Interviewer: This site on a C40 family peptidase from Pectinatus mixes arginines and lysines with greasy side chains and an aspartate. How does an antibody Fv meet such varied chemistry? Residues are numbered sequentially along each chain.

The target: MQYDDLIGIPFKDGGRDKTGLDCWGLAKEIYYRKGIDLPEFNISAMATNRITDALTKNKPLWKKLNKPEEYALVVIKLVCGGWADHVGVCIDNNKFIHAYRRTGVVIDRLPKWQSHIAGFYVPGWLR

The starting Fv: VH: QVQLKESGPGLVAPSQSLSITCTVSGFSDTDYTDNWIRQPPGKGLEWLGMIHDEGYAAYNSALKSRLSITKDNSKSQVFLKMNSLQTDDTARYYCARVNDEDPPLYALAYWGQGTLVTVSA VL: DIQMTQTTSSLSASLGDRVTISCRASHDIGYDVNWYQQKPDGTLKLLIYYASELHSGVPSRFSGSGSGTDYSLTISNLEQEDVATYFCQQDYQVPETFGGGTKLEIK

Here is the predicted structure of the unmutated complex.
Amino acid sequence: MQYDDLIGIPFKDGGRDKTGLDCWGLAKEIYYRKGIDLPEFNISAMATNRITDALTKNKPLWKKLNKPEEYALVVIKLVCGGWADHVGVCIDNNKFIHAYRRTGVVIDRLPKWQSHIAGFYVPGWLR
Amino acid sequence: QVQLKESGPGLVAPSQSLSITCTVSGFSDTDYTDNWIRQPPGKGLEWLGMIHDEGYAAYNSALKSRLSITKDNSKSQVFLKMNSLQTDDTARYYCARVNDEDPPLYALAYWGQGTLVTVSA
Amino acid sequence: DIQMTQTTSSLSASLGDRVTISCRASHDIGYDVNWYQQKPDGTLKLLIYYASELHSGVPSRFSGSGSGTDYSLTISNLEQEDVATYFCQQDYQVPETFGGGTKLEIK
Repeated sequence: MQYDDLIGIPFKDGGRDKTGLDCWGLAKEIYYRKGIDLPEFNISAMATNRITDALTKNKPLWKKLNKPEEYALVVIKLVCGGWADHVGVCIDNNKFIHAYRRTGVVIDRLPKWQSHIAGFYVPGWLR
Repeated sequence: QVQLKESGPGLVAPSQSLSITCTVSGFSDTDYTDNWIRQPPGKGLEWLGMIHDEGYAAYNSALKSRLSITKDNSKSQVFLKMNSLQTDDTARYYCARVNDEDPPLYALAYWGQGTLVTVSA
Repeated sequence: DIQMTQTTSSLSASLGDRVTISCRASHDIGYDVNWYQQKPDGTLKLLIYYASELHSGVPSRFSGSGSGTDYSLTISNLEQEDVATYFCQQDYQVPETFGGGTKLEIK
């Protein structure tokens, strides 16, 4: 599998290497493998509504999609009715990979999480 | 009705390996996260690890080098293997299934009755 | 690792009493605490999840409260069938960890 070496890395708030990743750290690693350097975010220090704002209101701007595609970010509300406070990366139109504090790095199914999904985003500066 | 049932060896000699099977019935599909927990006699509960519904396992770091959790969805079975047993591995071993209705939460909603494993010469 | 502490290992009460069992987390884990009942025969059941949500089929005399680091399970109107050991557990992050348990007896 494409990301076998990342599976099972434990969750670590602020983590950026194979001893621990947080959700943004995992996204940065996957995009780095594509040759794209994502900006630093401190997800744990943000208010939950700031992930969506960071993607759409700060440069570089991300483009919101209506549906998943490979490499799109999936933005998640861990608490139903709350604000977006978690992120993963789509690996196809049905599955995503994320560093989640309850599991570490795993692949999960988008339909299972549908009521928690706030949106899908791709780099707007790369089209 | 939903049932989980552990099947294990009962008695195992020190330095040998433990294999326990959890057989699950009463669910409409097999894509659930399942956990292994043990309880030494007269003591508390210790989480050993889990296997995610996509087949990826996570382990208690204190035991990781000795543990393997796998599953066979076609048989609705989850397997625990533990190597290099010692007498302090004597415990009741439970499998438990996460309630998948709210995926961010990992509460253990369904439990087997547990199987006693004694490690003794 | 997050440690869960139940300082009361054993508790005696009378039928009809209101009992509160406490649990403390070593880190702020929000609402990510579950409560389990273990009957004397070893049977385990989920009672409360997400600090205060009553699991399906659990009598309403059970309730949970707390957030951050301090959590409680309350049993109102204690019944004979409530003789059990009660465990708190965090599912905030792996490894999941349990409190040491509080054994409840009827006097």

Designer: At the outset, VL faces the target's loop residues R101 and R102. VH CDR-H2 lies along the strand from V106 to R109, and CDR-H3 reaches the helix carrying K112, W113 and H116. All structures and binding effects here are computed predictions, not laboratory measurements.

Interviewer: True or false: VH D31Q with VL D91E and Y92Q makes a weaker binder.

Designer: True, it is predicted to be far weaker. Originally, VL D91 forms a salt bridge with target R102, Y92 rests against R101, and both make backbone hydrogen bonds there. VH D31 only grazes R109. The variant has no reliable pose, so blame cannot be assigned.

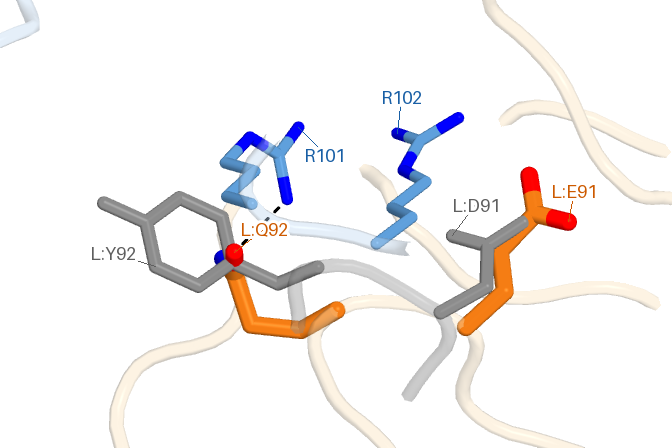
VL Y92Q and D91E beside target R101 and R102, with old side chains gray, new ones orange and target residues blue. Throughout, dashed lines are the polar contacts of just the one model drawn; a bond that most other predictions lack is treated as absent in the text.

Interviewer: Does VH P104R, in CDR-H3, strengthen binding?

Designer: Yes, modelled binding strengthens. Arginine keeps proline's contacts with target L78, W113 and H116 and its backbone hydrogen bonds to Y100 and R102. It adds a hydrogen bond to L78's backbone, which may outweigh losing the bond from VH D102 to H116 and VL D91's salt bridge. This becomes the baseline.

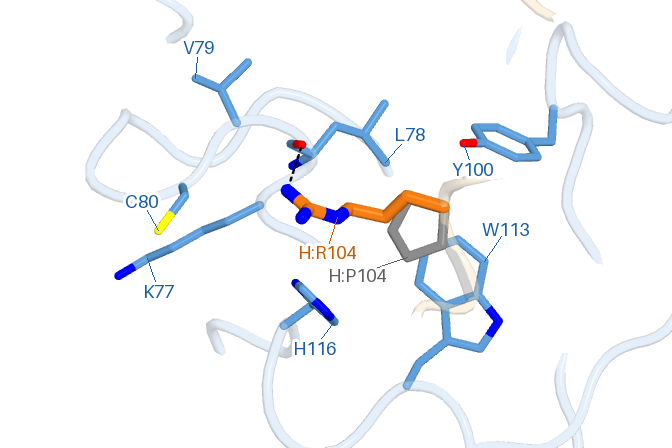
VH P104R with target L78, Y100, W113 and H116.

Interviewer: Could VH D102F and P103V, with VL Y92F, cost some grip?

Designer: Yes, the predicted grip loosens greatly. In the baseline, VH P103 nestles against target K112, W113 and H116, D102 skims H116, and VL Y92 holds R101. Losing proline's rigidity might matter, but this combination yields no trustworthy pose to inspect.

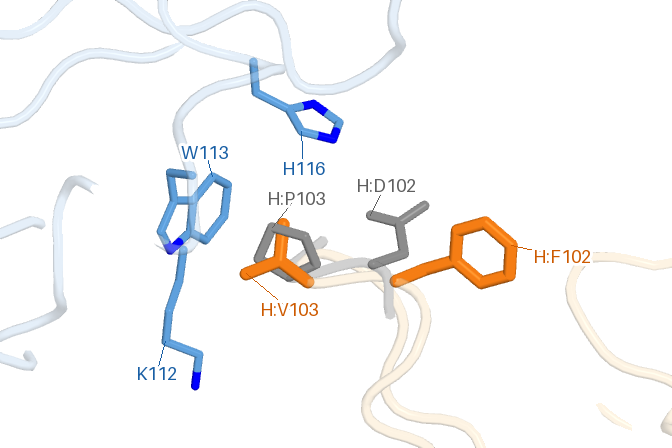
VH P103V and D102F near target K112, W113 and H116.

Interviewer: Does combining VH Y56S, A57T and R104T favour binding or disfavour it?

Designer: The prediction favours it. Serine gives up tyrosine's packing against target M1, I7, V106 and I107, while T57 just brushes G8. T104 loses arginine's bond to L78 but keeps the packing and backbone bonds. Hydrogen bonds return from VH H52 to target D108 and from VH D102 to H116. No swap earns sole credit, and all three enter the baseline.

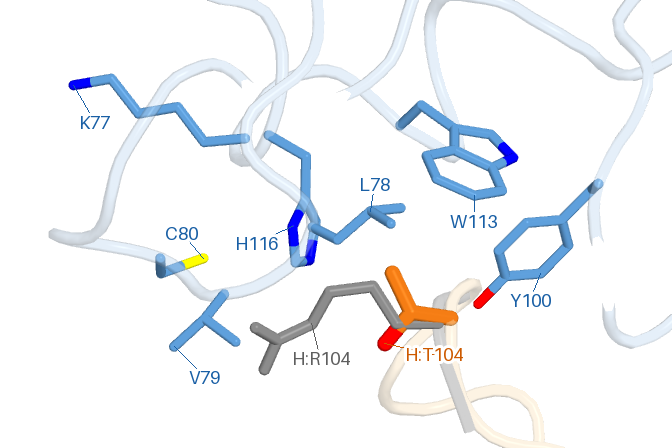
VH R104T amid target L78, Y100, W113 and H116.

Interviewer: Explain briefly how VL D32Y, in CDR-L1, changes binding.

Designer: It erodes predicted binding. Aspartate pairs with both target R101 and R102, whereas tyrosine leans on and hydrogen-bonds to R102 alone. VH H52 also loses hold of D108. The missing negative charge is a plausible cause.

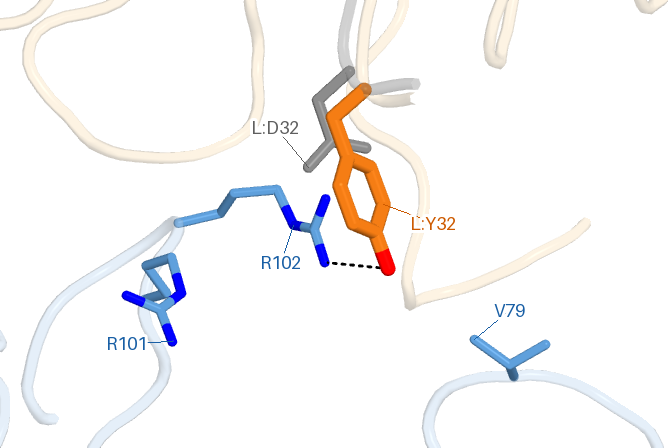
VL D32Y beside target R101 and R102.

Interviewer: Quick question: does VL Y92L, in CDR-L3, make it bind better?

Designer: No, it is expected to bind worse. Leucine still touches target R101, but the backbone hydrogen bond goes, as does VH H52's bond to D108. A flat ring may seat the arginine and the loop better than a branched chain does.

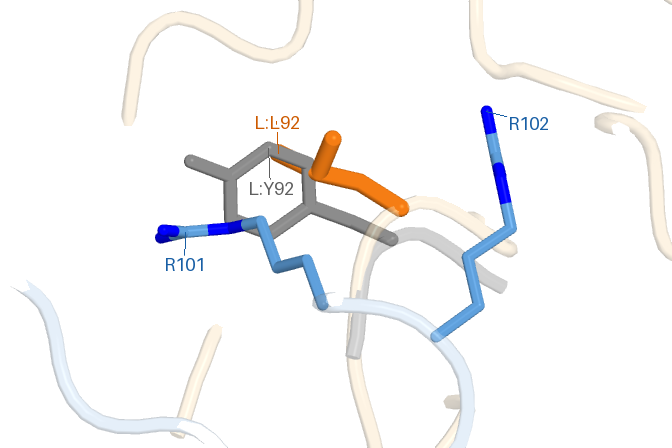
VL Y92L next to target R101 and R102.

Interviewer: True or false: VH M50F and P103L with VL D91K weaken binding.

Designer: True, by a wide margin in the model. VH F50 gains packing on target T103 and V106, but L103 loses proline's contact with H116. VL K91 gives up the salt bridge and backbone bond to R102. Placing lysine beside arginine is suspect, though this step doesn't isolate it.

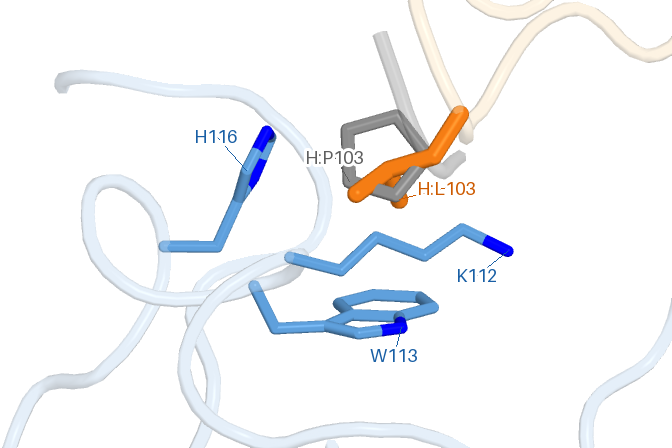
VH P103L against target K112, W113 and H116.

Interviewer: Does VL D91Y alone strengthen binding?

Designer: No, computed binding gets far weaker. Tyrosine keeps the backbone bond to target R102 and lies against it, but the salt bridge disappears, along with VH T104's bond to Y100. Packing apparently cannot replace the small acid here.

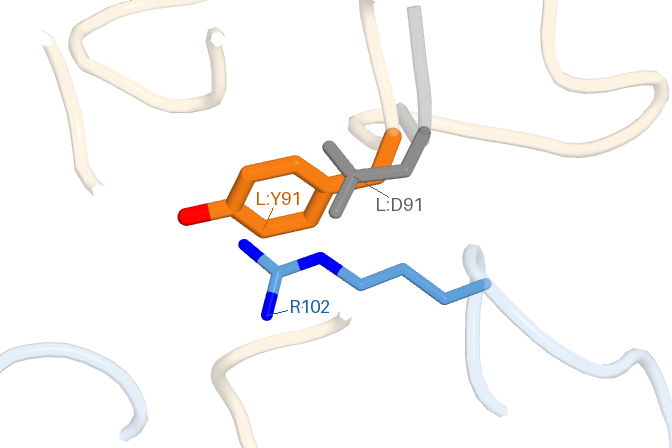
VL D91Y with target R102.

Interviewer: Could VH Y32A, E54L and T57A cost some grip?

Designer: No, the predicted grip stays about as before. Leucine trades E54's salt bridges with target K95 and R109 for broader packing along K95, I107, D108 and R109, which may compensate. VH position 32 has no lasting contact either way, and 57 still only grazes G8. The baseline stands.

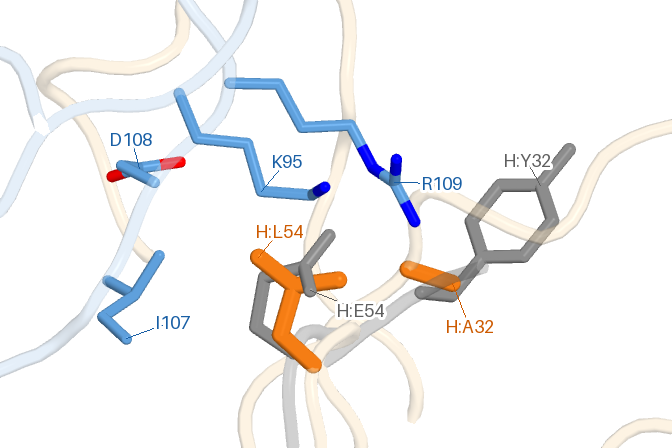
VH E54L and Y32A, shown with target K95, I107, D108 and R109.

Interviewer: Does VL D32N favour binding or disfavour it?

Designer: It disfavours it, in the model. Asparagine is similar in size but neutral, and it loses steady contact with both target arginines. VL E96 picks up a salt bridge to R102, while VH T104 loses its bond there. This again suggests that the charge helps.

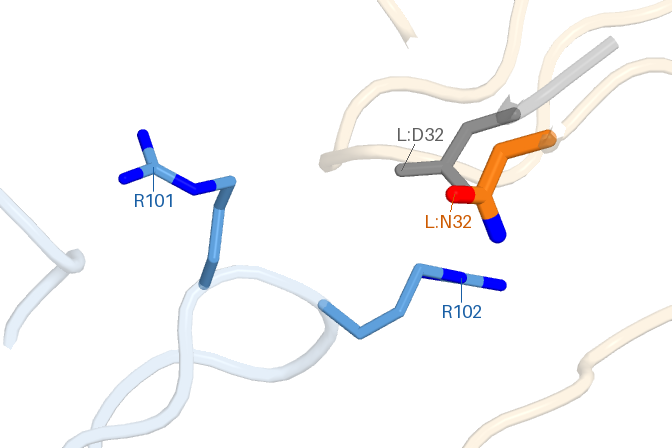
VL D32N near target R101 and R102.

Interviewer: How do VH D53E, E54R and Y106D change binding?

Designer: They erode predicted binding severely. E53 keeps the salt bridge to target K112 but loses R109. R54 brings positive charge toward K95 and R109, forfeiting those bridges. D106 abandons tyrosine's packing on R102 and T103. Any of these could contribute.

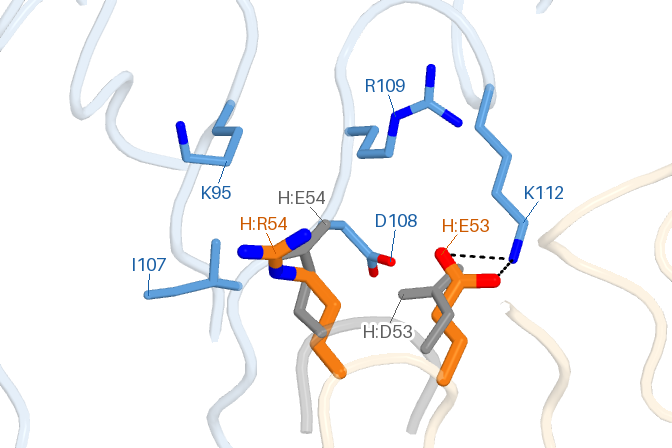
VH D53E and E54R with target K95, D108, R109 and K112.

Interviewer: Do VH T57I and T104N with VL Y92K make it bind better?

Designer: No, it is predicted to bind far worse. The swaps alter VH T57's faint contact with target G8, T104's seat against L78, W113 and H116, and VL Y92's hold on R101. The new pose is too uncertain to explain the loss.

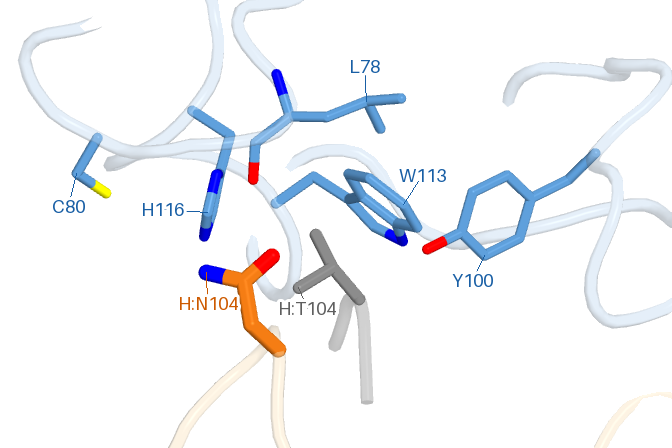
VH T104N laid onto the earlier design's pose, near target L78, Y100, W113 and H116.

Interviewer: True or false: VL Y92P makes a weaker binder.

Designer: True, computed binding is far weaker. Proline loses tyrosine's packing and backbone bond with target R101, and neighbouring VL D91 loses its backbone bond to R102. Proline lacks an amide hydrogen and restricts the backbone, so it probably distorts the loop.

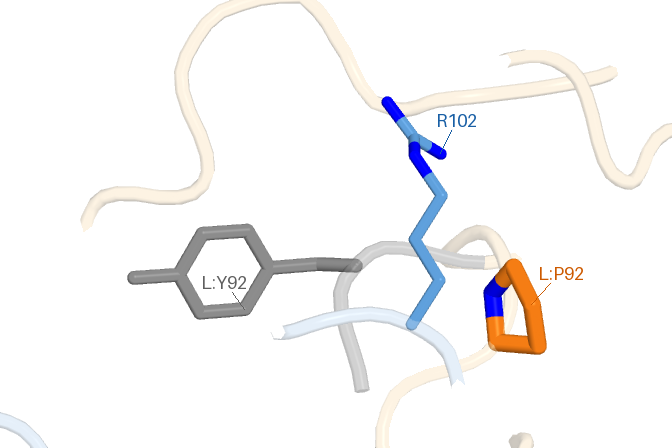
VL Y92P by target R102, with the old binder laid onto the new pose.

Interviewer: Does VH H52N, in CDR-H2, strengthen binding?

Designer: Yes, predicted binding strengthens. Asparagine sheds histidine's contacts with target V106 and D108 but keeps the hydrogen bond to I107's backbone. VH S56 now bonds to that backbone too, and E54 settles against K95. The smaller residue may let the loop fit the strand better. It joins the baseline.

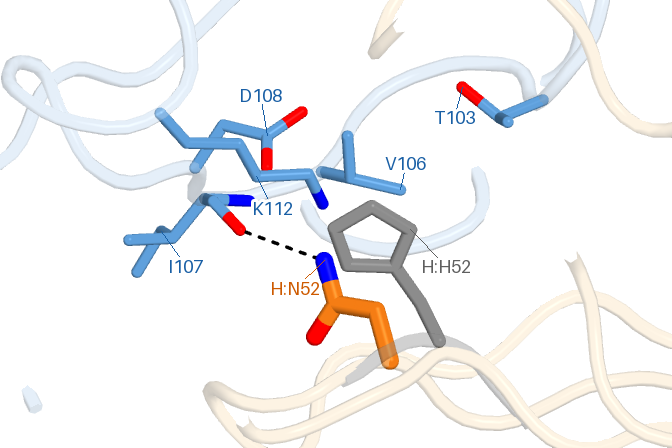
VH H52N beside target V106, I107 and D108.

Interviewer: Could VL D32Y, V33L and V94T together cost some grip?

Designer: No, the modelled grip is about unchanged. VL Y32 loses the arginine salt bridges, D91 loses its own, and L33 makes no lasting contact. However, T94 trades valine's contact with target T103 for a backbone bond to R101 and packing on R102, and VL E96 pairs with R102. Those gains may offset the losses. The baseline stays.

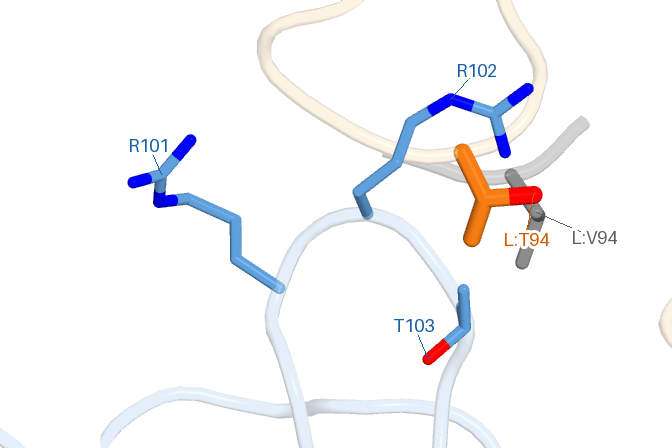
VL V94T with target R101, R102 and T103.

Interviewer: Which design comes out best?

Designer: The one carrying VH H52N, Y56S, A57T and P104T, with VL unchanged. It has a confidently modelled interface and is predicted to bind far better than the start.

Its sequence: VH: QVQLKESGPGLVAPSQSLSITCTVSGFSDTDYTDNWIRQPPGKGLEWLGMINDEGSTAYNSALKSRLSITKDNSKSQVFLKMNSLQTDDTARYYCARVNDEDPTLYALAYWGQGTLVTVSA VL: DIQMTQTTSSLSASLGDRVTISCRASHDIGYDVNWYQQKPDGTLKLLIYYASELHSGVPSRFSGSGSGTDYSLTISNLEQEDVATYFCQQDYQVPETFGGGTKLEIK

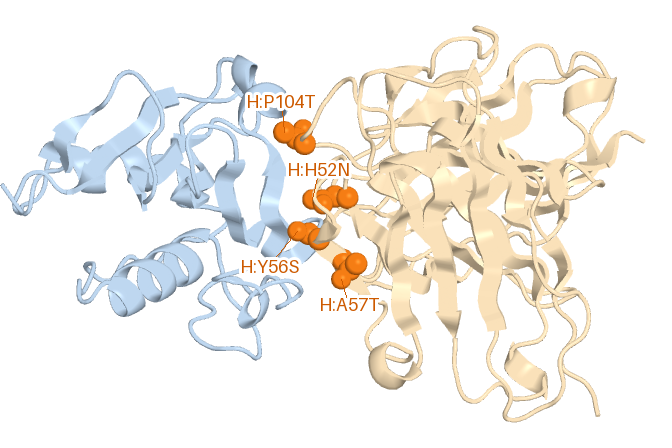
The final complex, with the target pale blue, the binder pale orange and side chains that differ from the start as orange spheres.

Interviewer: So what does this target want from a binder?

Designer: Around target R101 and R102, the predictions favour aspartates at VL 32 and 91 and tyrosine at VL 92. Avoid tyrosine at 91 and leucine or proline at 92. Losing the acid at 32 is tolerated only alongside other swaps.

Along the target strand, they favour small polar residues, VH N52 and S56, bonding to I107's backbone. VH D53 and E54 complement the nearby positive charges, though leucine at 54 passes in one combination.

In CDR-H3, the favoured design sets VH P103 and T104 against target W113 and H116, and VH Y106 against R102 and T103. Replacing P103 or Y106, or adding positive charge at VH 54 or VL 91 or 92, fares badly, but only combinations test this, so those cautions are less certain.